# Edits to a nanobody against ribosome-binding factor A

The target was ribosome-binding factor A from Candidatus Mycoplasma haemohominis.

Target sequence: MFYESIEAKRHVKKLHNLLLKSFHEDLEDPLFKRITINHLRLNRTKTIATVYLDLGSIKDTKRKNLVLKKINKLNNLFRNSLSSSLDKYRIPFFRFEEDKVFAKGQKVEQLINLDLSNGEGN

Starting nanobody, numbered sequentially, and the first template: EVQLQASGGGLVQPGGSLRLSCAASGITVGDYYMSWYRQAPGKQREVVATIITEDNIPYQDSVEGRFTISRDMAKNTVYLQMNSLKPEDTAVYFCNADTPDPDDPDYWGQGTQVTVSS

The two are predicted to dock like this:
Amino acid sequence: MFYESIEAKRHVKKLHNLLLKSFHEDLEDPLFKRITINHLRLNRTKTIATVYLDLGSIKDTKRKNLVLKKINKLNNLFRNSLSSSLDKYRIPFFRFEEDKVFAKGQKVEQLINLDLSNGEGN
Amino acid sequence: EVQLQASGGGLVQPGGSLRLSCAASGITVGDYYMSWYRQAPGKQREVVATIITEDNIPYQDSVEGRFTISRDMAKNTVYLQMNSLKPEDTAVYFCNADTPDPDDPDYWGQGTQVTVSS
């Protein structure tokens, strides 16, 4: 997308901040405190937010899937938590996914850092 | 070509029931996040229910417990069972198919009118 409205960007930023606060305050499982939100995107009607999570602290794919299943069942908890703070923006339904682009970038960065630590050349 | 054909709207008395159908062609409904939206006169279009995953099927607060979204993979069709209908449910209802890939387009069906009136 070449151009995005300022209001759409403000909406996304507000949702991001409130959702991260809800992760820390409304969930008791300490695993959720090690999960971060990399970014989120609203669909065109602003009714569904796709939330891209950093699940790098979880190495086992089956465990990642269980975490995603659990967090995706919590739509009402998150929507209720955000309802008092989102005065002029509608509260979307949330879809939680692993940020696979971010996971690829971390792998590339690890390879670059290994070269630099071994890389005595240039 | 992708087509979503919504049907099942009509005039019904308060307390009645309707079942909306959204028959899809050109896509497989299991590969998409399937939703029903509605738009009442003078109001913004709003999501009513979405099948995000089998474990994530959220509903708008005002319809929870009365409406059920479901899909039939063999018929490639999504349904909205609407029970205990109220005049406030009067709207044009639309089905929508969205994807997990942000570069793919979403698709909309034509609306079907639901009118709840005594």

All structures and binding changes described here were computed from predicted interfaces, and none was measured.

## 1. Mutant Y33Q+T50I+N56Y+P58T

Y33Q+T50I+N56Y+P58T ranked worse than the template and could not be placed reliably on the target. In the template, Y33 of CDR1 lay against the target's R95 and hydrogen-bonded to it. In CDR2, T50 and P58 rested on target F93, while N56 hydrogen-bonded to target N72, N75 and the backbone of F94. Any of the replacements could have disturbed this patch, so the loss could not be assigned to one.

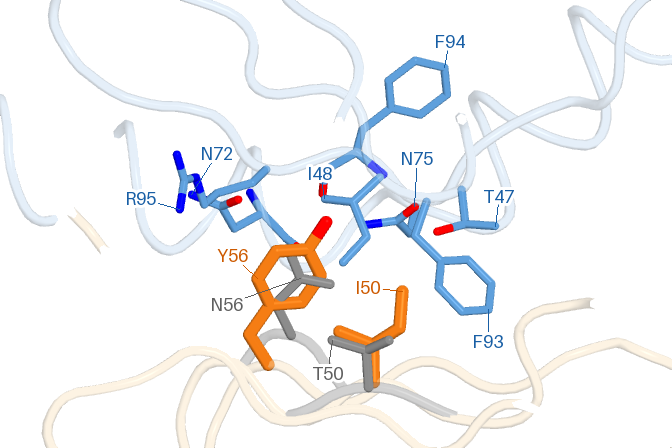
N56Y and T50I laid onto the template's pose near target N72, N75, F93 and R95, with old side chains gray, new ones orange and target residues blue. Dashes in these pictures mark polar contacts in a single prediction; some don't hold up in repeat predictions, and the text doesn't count them.

## 2. Mutant D55Q

D55Q was predicted to impair binding. The CDR2 aspartate had sat against the target's K69 and K73, forming a salt bridge with K69. Glutamine is longer and neutral, and the mutant had no dependable pose. Losing the negative charge beside these lysines was a plausible cause.

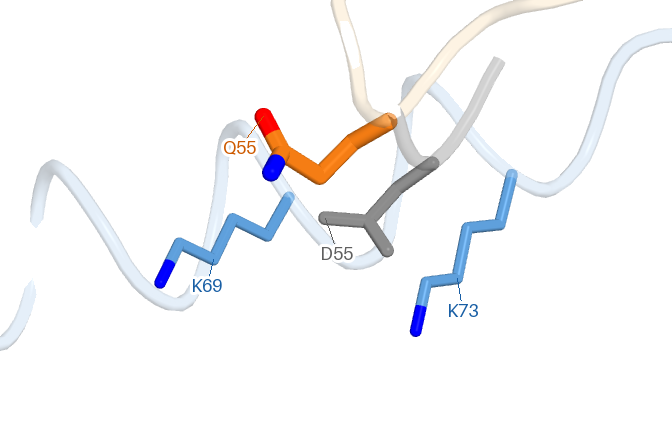
D55Q with target K69 and K73.

## 3. Mutant P100E

With P100E, predicted binding was essentially unchanged. The CDR3 proline had only grazed the target's Y52 and R95. Glutamate formed a salt bridge with R95 but also came close to the target's negatively charged E97, so attraction and repulsion may have cancelled. The template kept its proline.

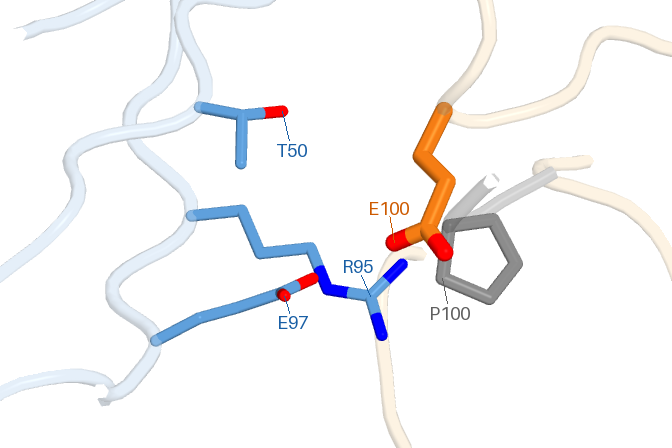
P100E with target T50, R95 and E97.

## 4. Mutant T99R

T99R ranked level with the template and was not kept. Neither threonine nor arginine at this CDR3 position made lasting contact with the target, which probably explained why so different a side chain was tolerated. Elsewhere, the binder's framework residue Y37 lost its hydrogen bond to target T45 without apparent cost.

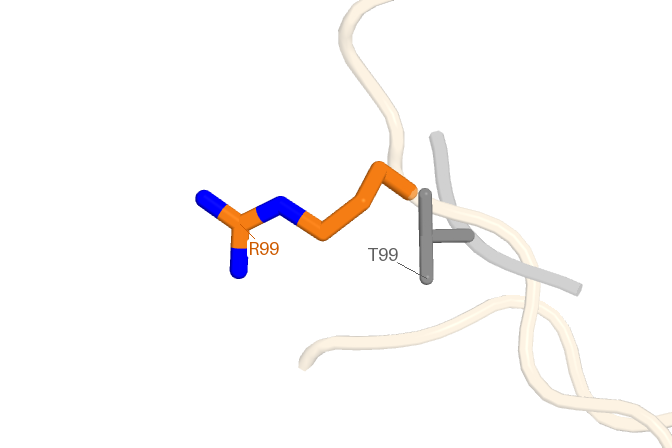
T99R, with no target residue near enough to be drawn.

## 5. Mutant D106E

D106E gave a predicted loss, with no well-defined complex. The aspartate, in CDR3, had made only a glancing contact with the target's R44. Glutamate keeps the charge and adds just a methylene group, and the contacts did not explain why this mattered.

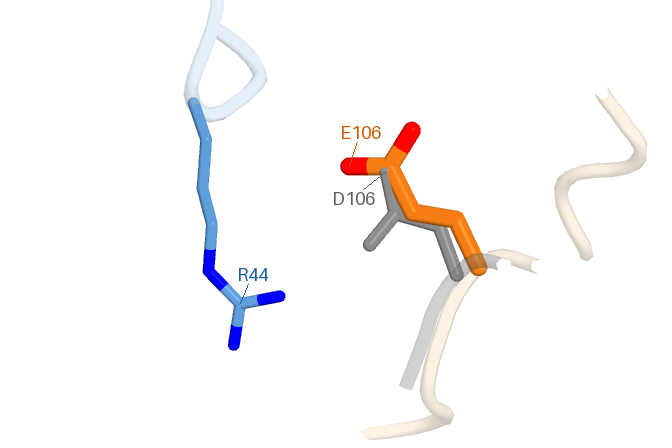
D106E with target R44.

## 6. Mutant S35R+N56S+Y59E+P102F

S35R+N56S+Y59E+P102F was predicted to bind worse, and its position on the target was uncertain. The binder's S35 (CDR1), Y59 (CDR2) and P102 (CDR3) had only brushed target I48, F93 and R41, respectively, whereas N56 had been hydrogen-bonded into the interface. Shortening N56, introducing charges and enlarging residue 102 were all possible causes, and this mutant could not separate them.

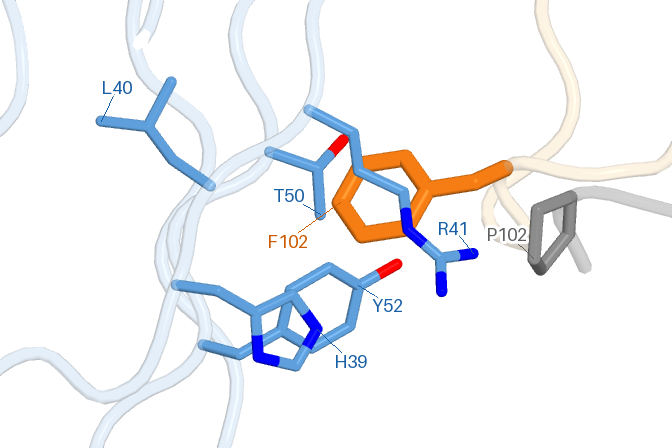
P102F laid onto the template's pose near target H39, L40, R41, T50 and Y52.

## 7. Mutant T50N

T50N made no real difference to predicted binding. The binder's T50, in CDR2, had leaned on the ring of target F93, while the more polar asparagine only skimmed F93 and I48. The threonine contact therefore seemed to contribute little, although T50 stayed in the template.

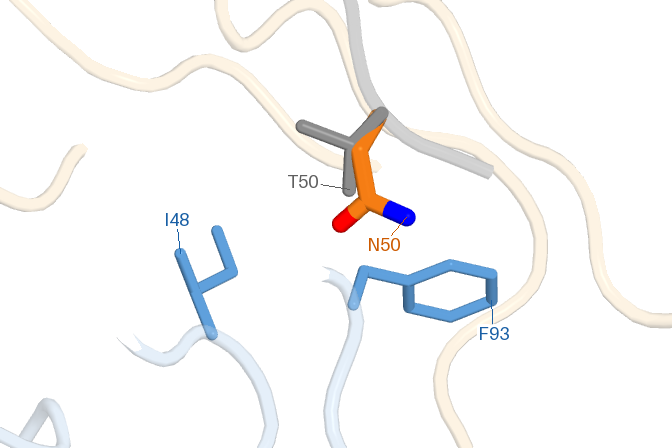
T50N with target I48 and F93.

## 8. Mutant D55N

Predicted binding was reduced by D55N, which left no trustworthy pose. Asparagine has nearly the shape of aspartate but cannot form its salt bridge with target K69. Since both neutral amides ranked worse, charge was the likeliest requirement at position 55 in this template.

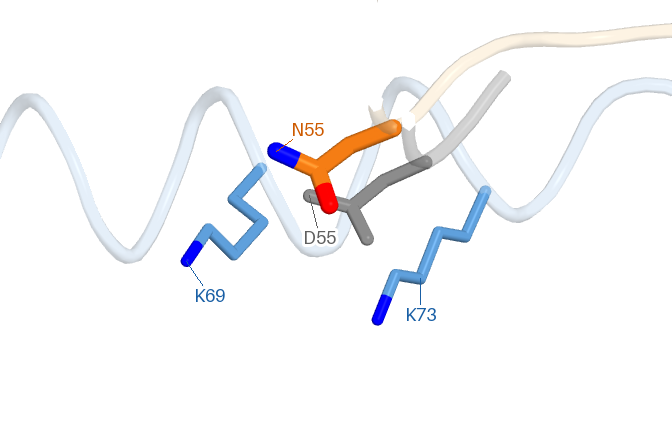
D55N with target K69 and K73.

## 9. Mutant N56L

N56L produced a large predicted gain and became the template. Leucine gave up the asparagine's hydrogen bonds to target N72, N75 and the F94 backbone. It stayed against N72 and added contact with F93 and R95. An aromatic ring and the hydrocarbon stretch of an arginine are good partners for leucine, and burying that surface probably outweighed hydrogen bonds that water could also supply.

The framework contacts adjusted too. The binder's Y37 left target T47 and settled against T45, and the binder's V47 came away from F93.

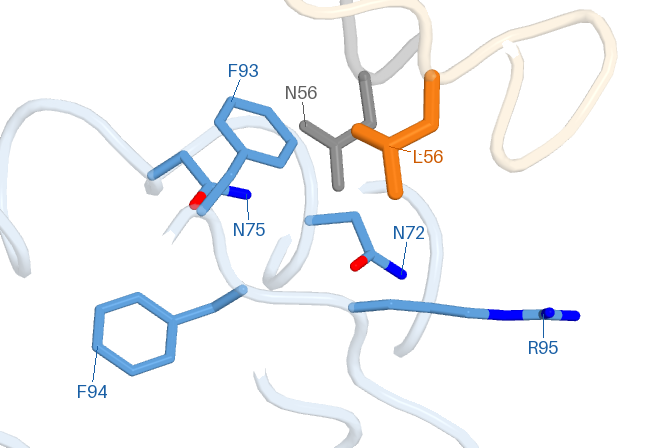
N56L with target N72, N75, F93, F94 and R95.

## 10. Mutant Y33R+L56F+T99S+D103I

Y33R+L56F+T99S+D103I ranked far worse and yielded no reliable complex. In the new template, the binder's Y33 lay against target I48 and R95 and hydrogen-bonded to target T50 and R95. Arginine here would bring a positive charge close to R95, and phenylalanine might crowd the site that L56 filled. T99 and D103 of CDR3 had only light contact with target N43 and R44, respectively. The edits at 33 and 56 were thus the stronger suspects, though neither was tested alone.

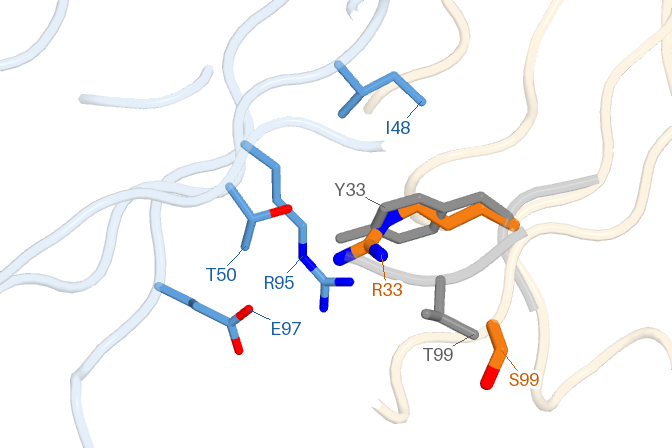
Y33R and T99S laid onto the template's pose near target I48, T50, R95 and E97.

## 11. Mutant I52L

I52L was predicted to impair binding severely. The CDR2 isoleucine had nestled against target I48, F93 and R95, all on strands, and with leucine no convincing pose emerged. The two side chains are similar in size and hydrophobicity but branch at different carbons, suggesting that this site depended on shape.

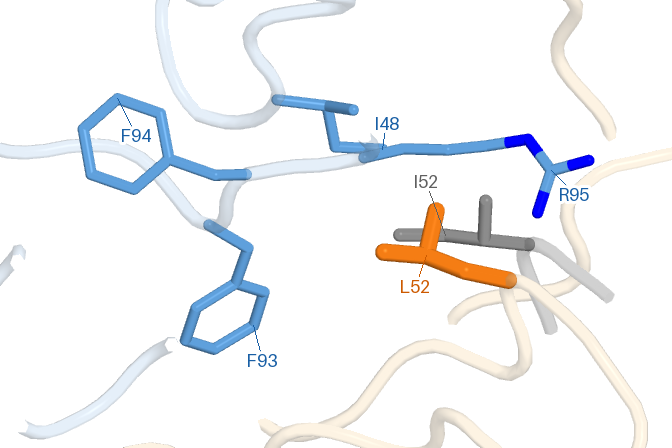
I52L with target I48, F93, F94 and R95.

## 12. Mutant P102Y

P102Y ranked better and was carried forward. The proline had contributed a backbone hydrogen bond to target R44. Tyrosine kept that bond and extended across the target's helical E4, S5 and A8 and its loop residues N43, R44 and K46. Unlike proline, it also has a backbone NH, and its main chain now paired with that of target L42.

Nearby in CDR3, P100 gained main-chain hydrogen bonds with target L42 and N43, and D98 bonded to the R44 backbone, while D104 lost its bond to R44. A larger buried surface and closer backbone pairing probably both helped.

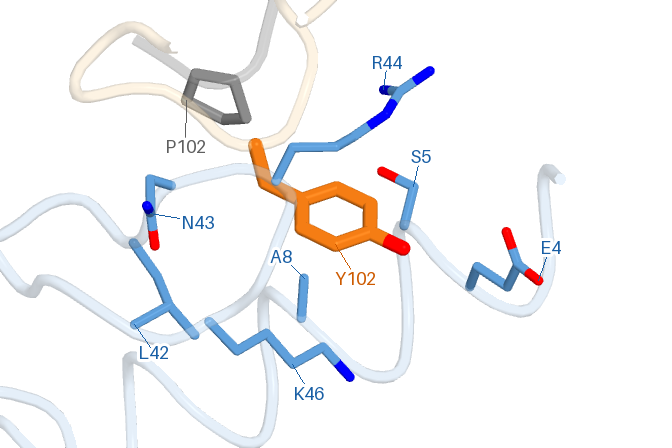
P102Y with target E4, S5, A8, L42, N43, R44 and K46.

## 13. Mutant D101H

D101H caused a large predicted loss. This CDR3 aspartate had lain against the target's R41 and formed a salt bridge with it. Histidine is bulkier and offers no negative charge, and the mutant could not be positioned with confidence. The ion pair probably helped hold CDR3 against the target.

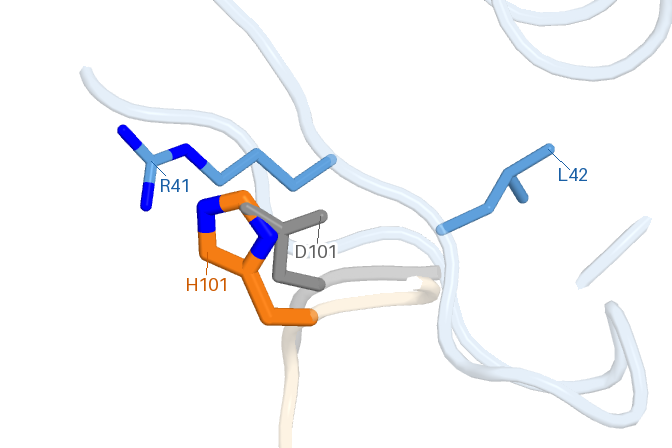
D101H with target R41 and L42.

## 14. Mutant G30S+E54D+D98E+D106A

G30S+E54D+D98E+D106A was predicted to improve binding, and all four edits entered the template. Positions 30 (CDR1) and 54 (CDR2) had no persistent target contact before or after. In CDR3, D98 had touched and hydrogen-bonded to target N43 and bonded to the R44 backbone. The longer glutamate kept these interactions and also reached T45, bonding to both its side chain and its backbone. A106 rested against target R44, as D106 had in the preceding template.

The binder's D104 regained its backbone bond to R44, and P100 lost its bond to L42. The extra reach of E98 was an appealing explanation for the gain, but no mutant isolated that edit.

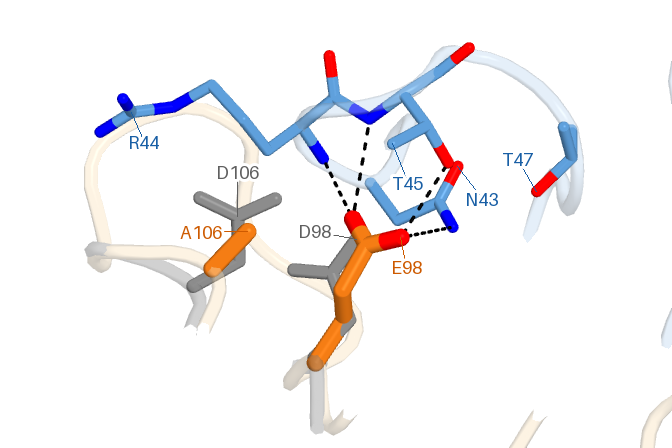
D98E and D106A with target N43, R44, T45 and T47.

## 15. Mutant T99K

T99K left predicted binding about where it was and was not adopted. Lysine, like threonine, came only marginally into contact with target N43. As with the earlier arginine, a long, positive side chain seemed to have little to gain or lose at position 99.

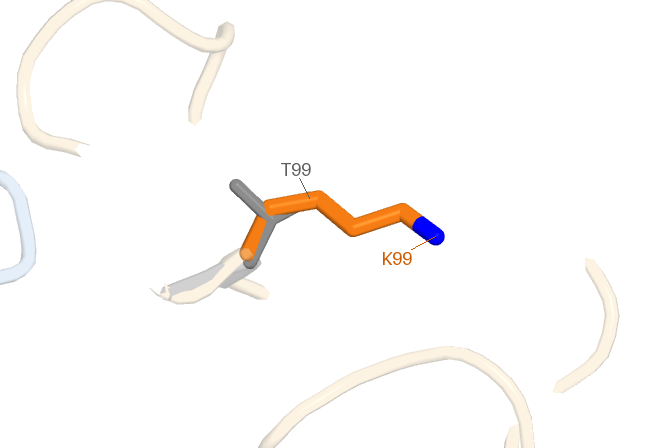
T99K, with no target residue near enough to be drawn.

## 16. Mutant I52A

I52A ranked far below the template. Alanine lost the isoleucine's contacts with target I48 and F93 and scarcely reached R95. Its neighbors were affected as well: the binder's Y33 came off I48, and L56 came off F93 and R95. New contacts from Y33 to target E97 and from Y37 to target T47 did not compensate. I52 appeared to support a whole hydrophobic cluster.

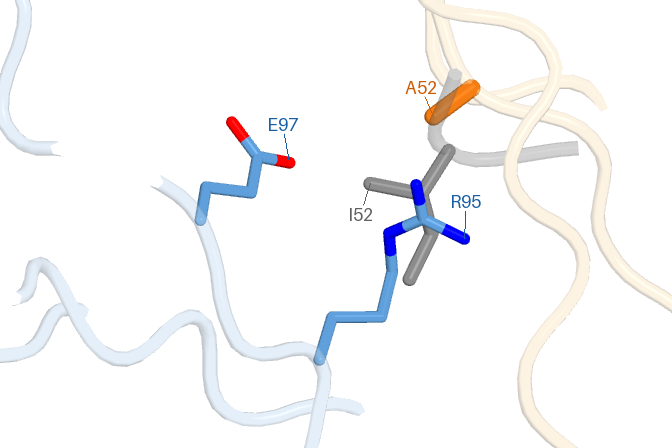
I52A near target R95 and E97, with the old binder laid onto the new pose.

## 17. Mutant L56S

L56S was predicted to bind worse. Small, polar serine held none of the leucine's contacts with target N72, F93 and R95. The binder's Y33 also lost R95 and its I52 lost F93, although the binder's T50 gained contact with target I48. This supported the inference that position 56 needed nonpolar bulk, both for its own contacts and to steady its neighbors.

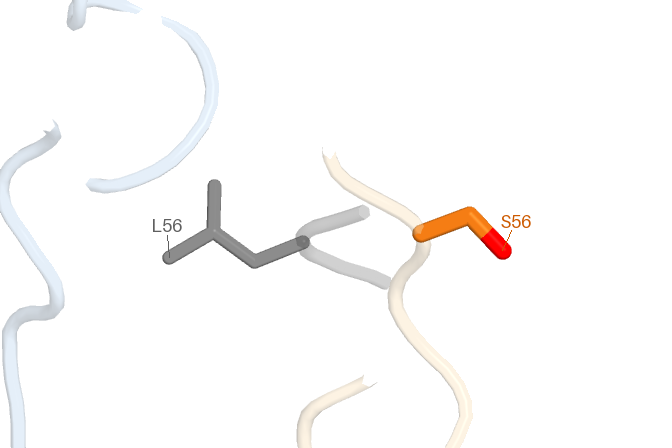
L56S with the old binder laid onto the new pose and no target residue near enough to be drawn.

## 18. Mutant E98I

Predicted binding fell sharply with E98I, and no credible pose remained. The glutamate had hydrogen-bonded along the target's N43–T45 loop, to side chains and backbone alike. An isoleucine side chain can make none of those bonds and would probably cover polar groups without satisfying them. The result underlined the importance of position 98, without showing how much glutamate had added over aspartate.

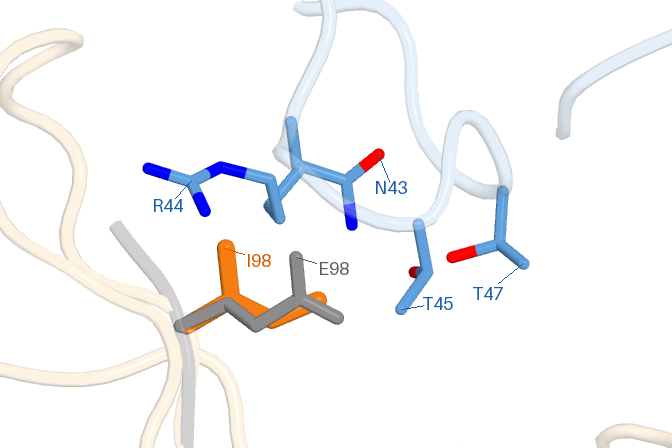
E98I laid onto the template's pose near target N43, R44, T45 and T47.

## 19. Mutant I52Y

I52Y gave a predicted loss and shifted the pose. The tyrosine still met target I48 and R95, but no longer F93. The binder's L56 also left F93, and its Y33 lost target I48 and T50. The framework made new contacts, from Y37 to target T47 and from the backbone of R45 to target R90. With smaller, larger and differently branched replacements all ranking worse, isoleucine seemed to fit this site closely.

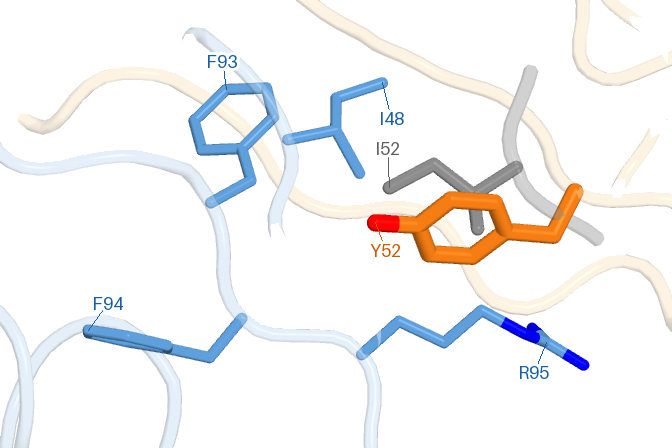
I52Y with target I48, F93, F94 and R95.

## The best design and what the target favored

The best design was mutant 14, which differed from the start by G30S+E54D+N56L+D98E+P102Y+D106A. It ranked far better than the starting nanobody, and its interface was predicted with confidence.

Final sequence: EVQLQASGGGLVQPGGSLRLSCAASGITVSDYYMSWYRQAPGKQREVVATIITDDLIPYQDSVEGRFTISRDMAKNTVYLQMNSLKPEDTAVYFCNAETPDYDDPAYWGQGTQVTVSS

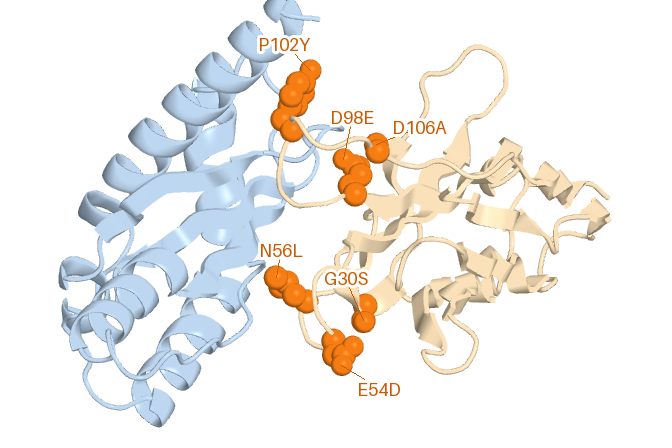
The final complex, with the target pale blue, the binder pale orange and the side chains that differ from the start as orange spheres.

On the target's I48, F93 and R95, the predictions favored a closely fitted, largely hydrophobic cluster. It called for β-branched isoleucine at binder position 52 and leucine at 56, flanked by P58 and by Y33, which supplied both a ring and hydrogen bonds.

Along the target's R41–K46 stretch, they favored a CDR3 with a hydrogen-bonding carboxylate at 98, aspartate at 101 opposite R41, and tyrosine at 102 spanning the loop and the nearby helix. Backbone bonds from binder residues 100, 102 and 104, the contact of A106 with R44, and framework Y37 and W108 against T45 completed this region.

The changes to avoid, by these predictions, were reshaping residue 52, a small polar side chain at 56, a nonpolar one at 98 and loss of the acid at 101. Neutralizing D55 or lengthening D106 also ranked worse in the starting design, although D55 was not among the main final contacts. Extra charge brought no predicted benefit at 99, which had little to touch, or at 100, where a new salt bridge came with a like charge beside it.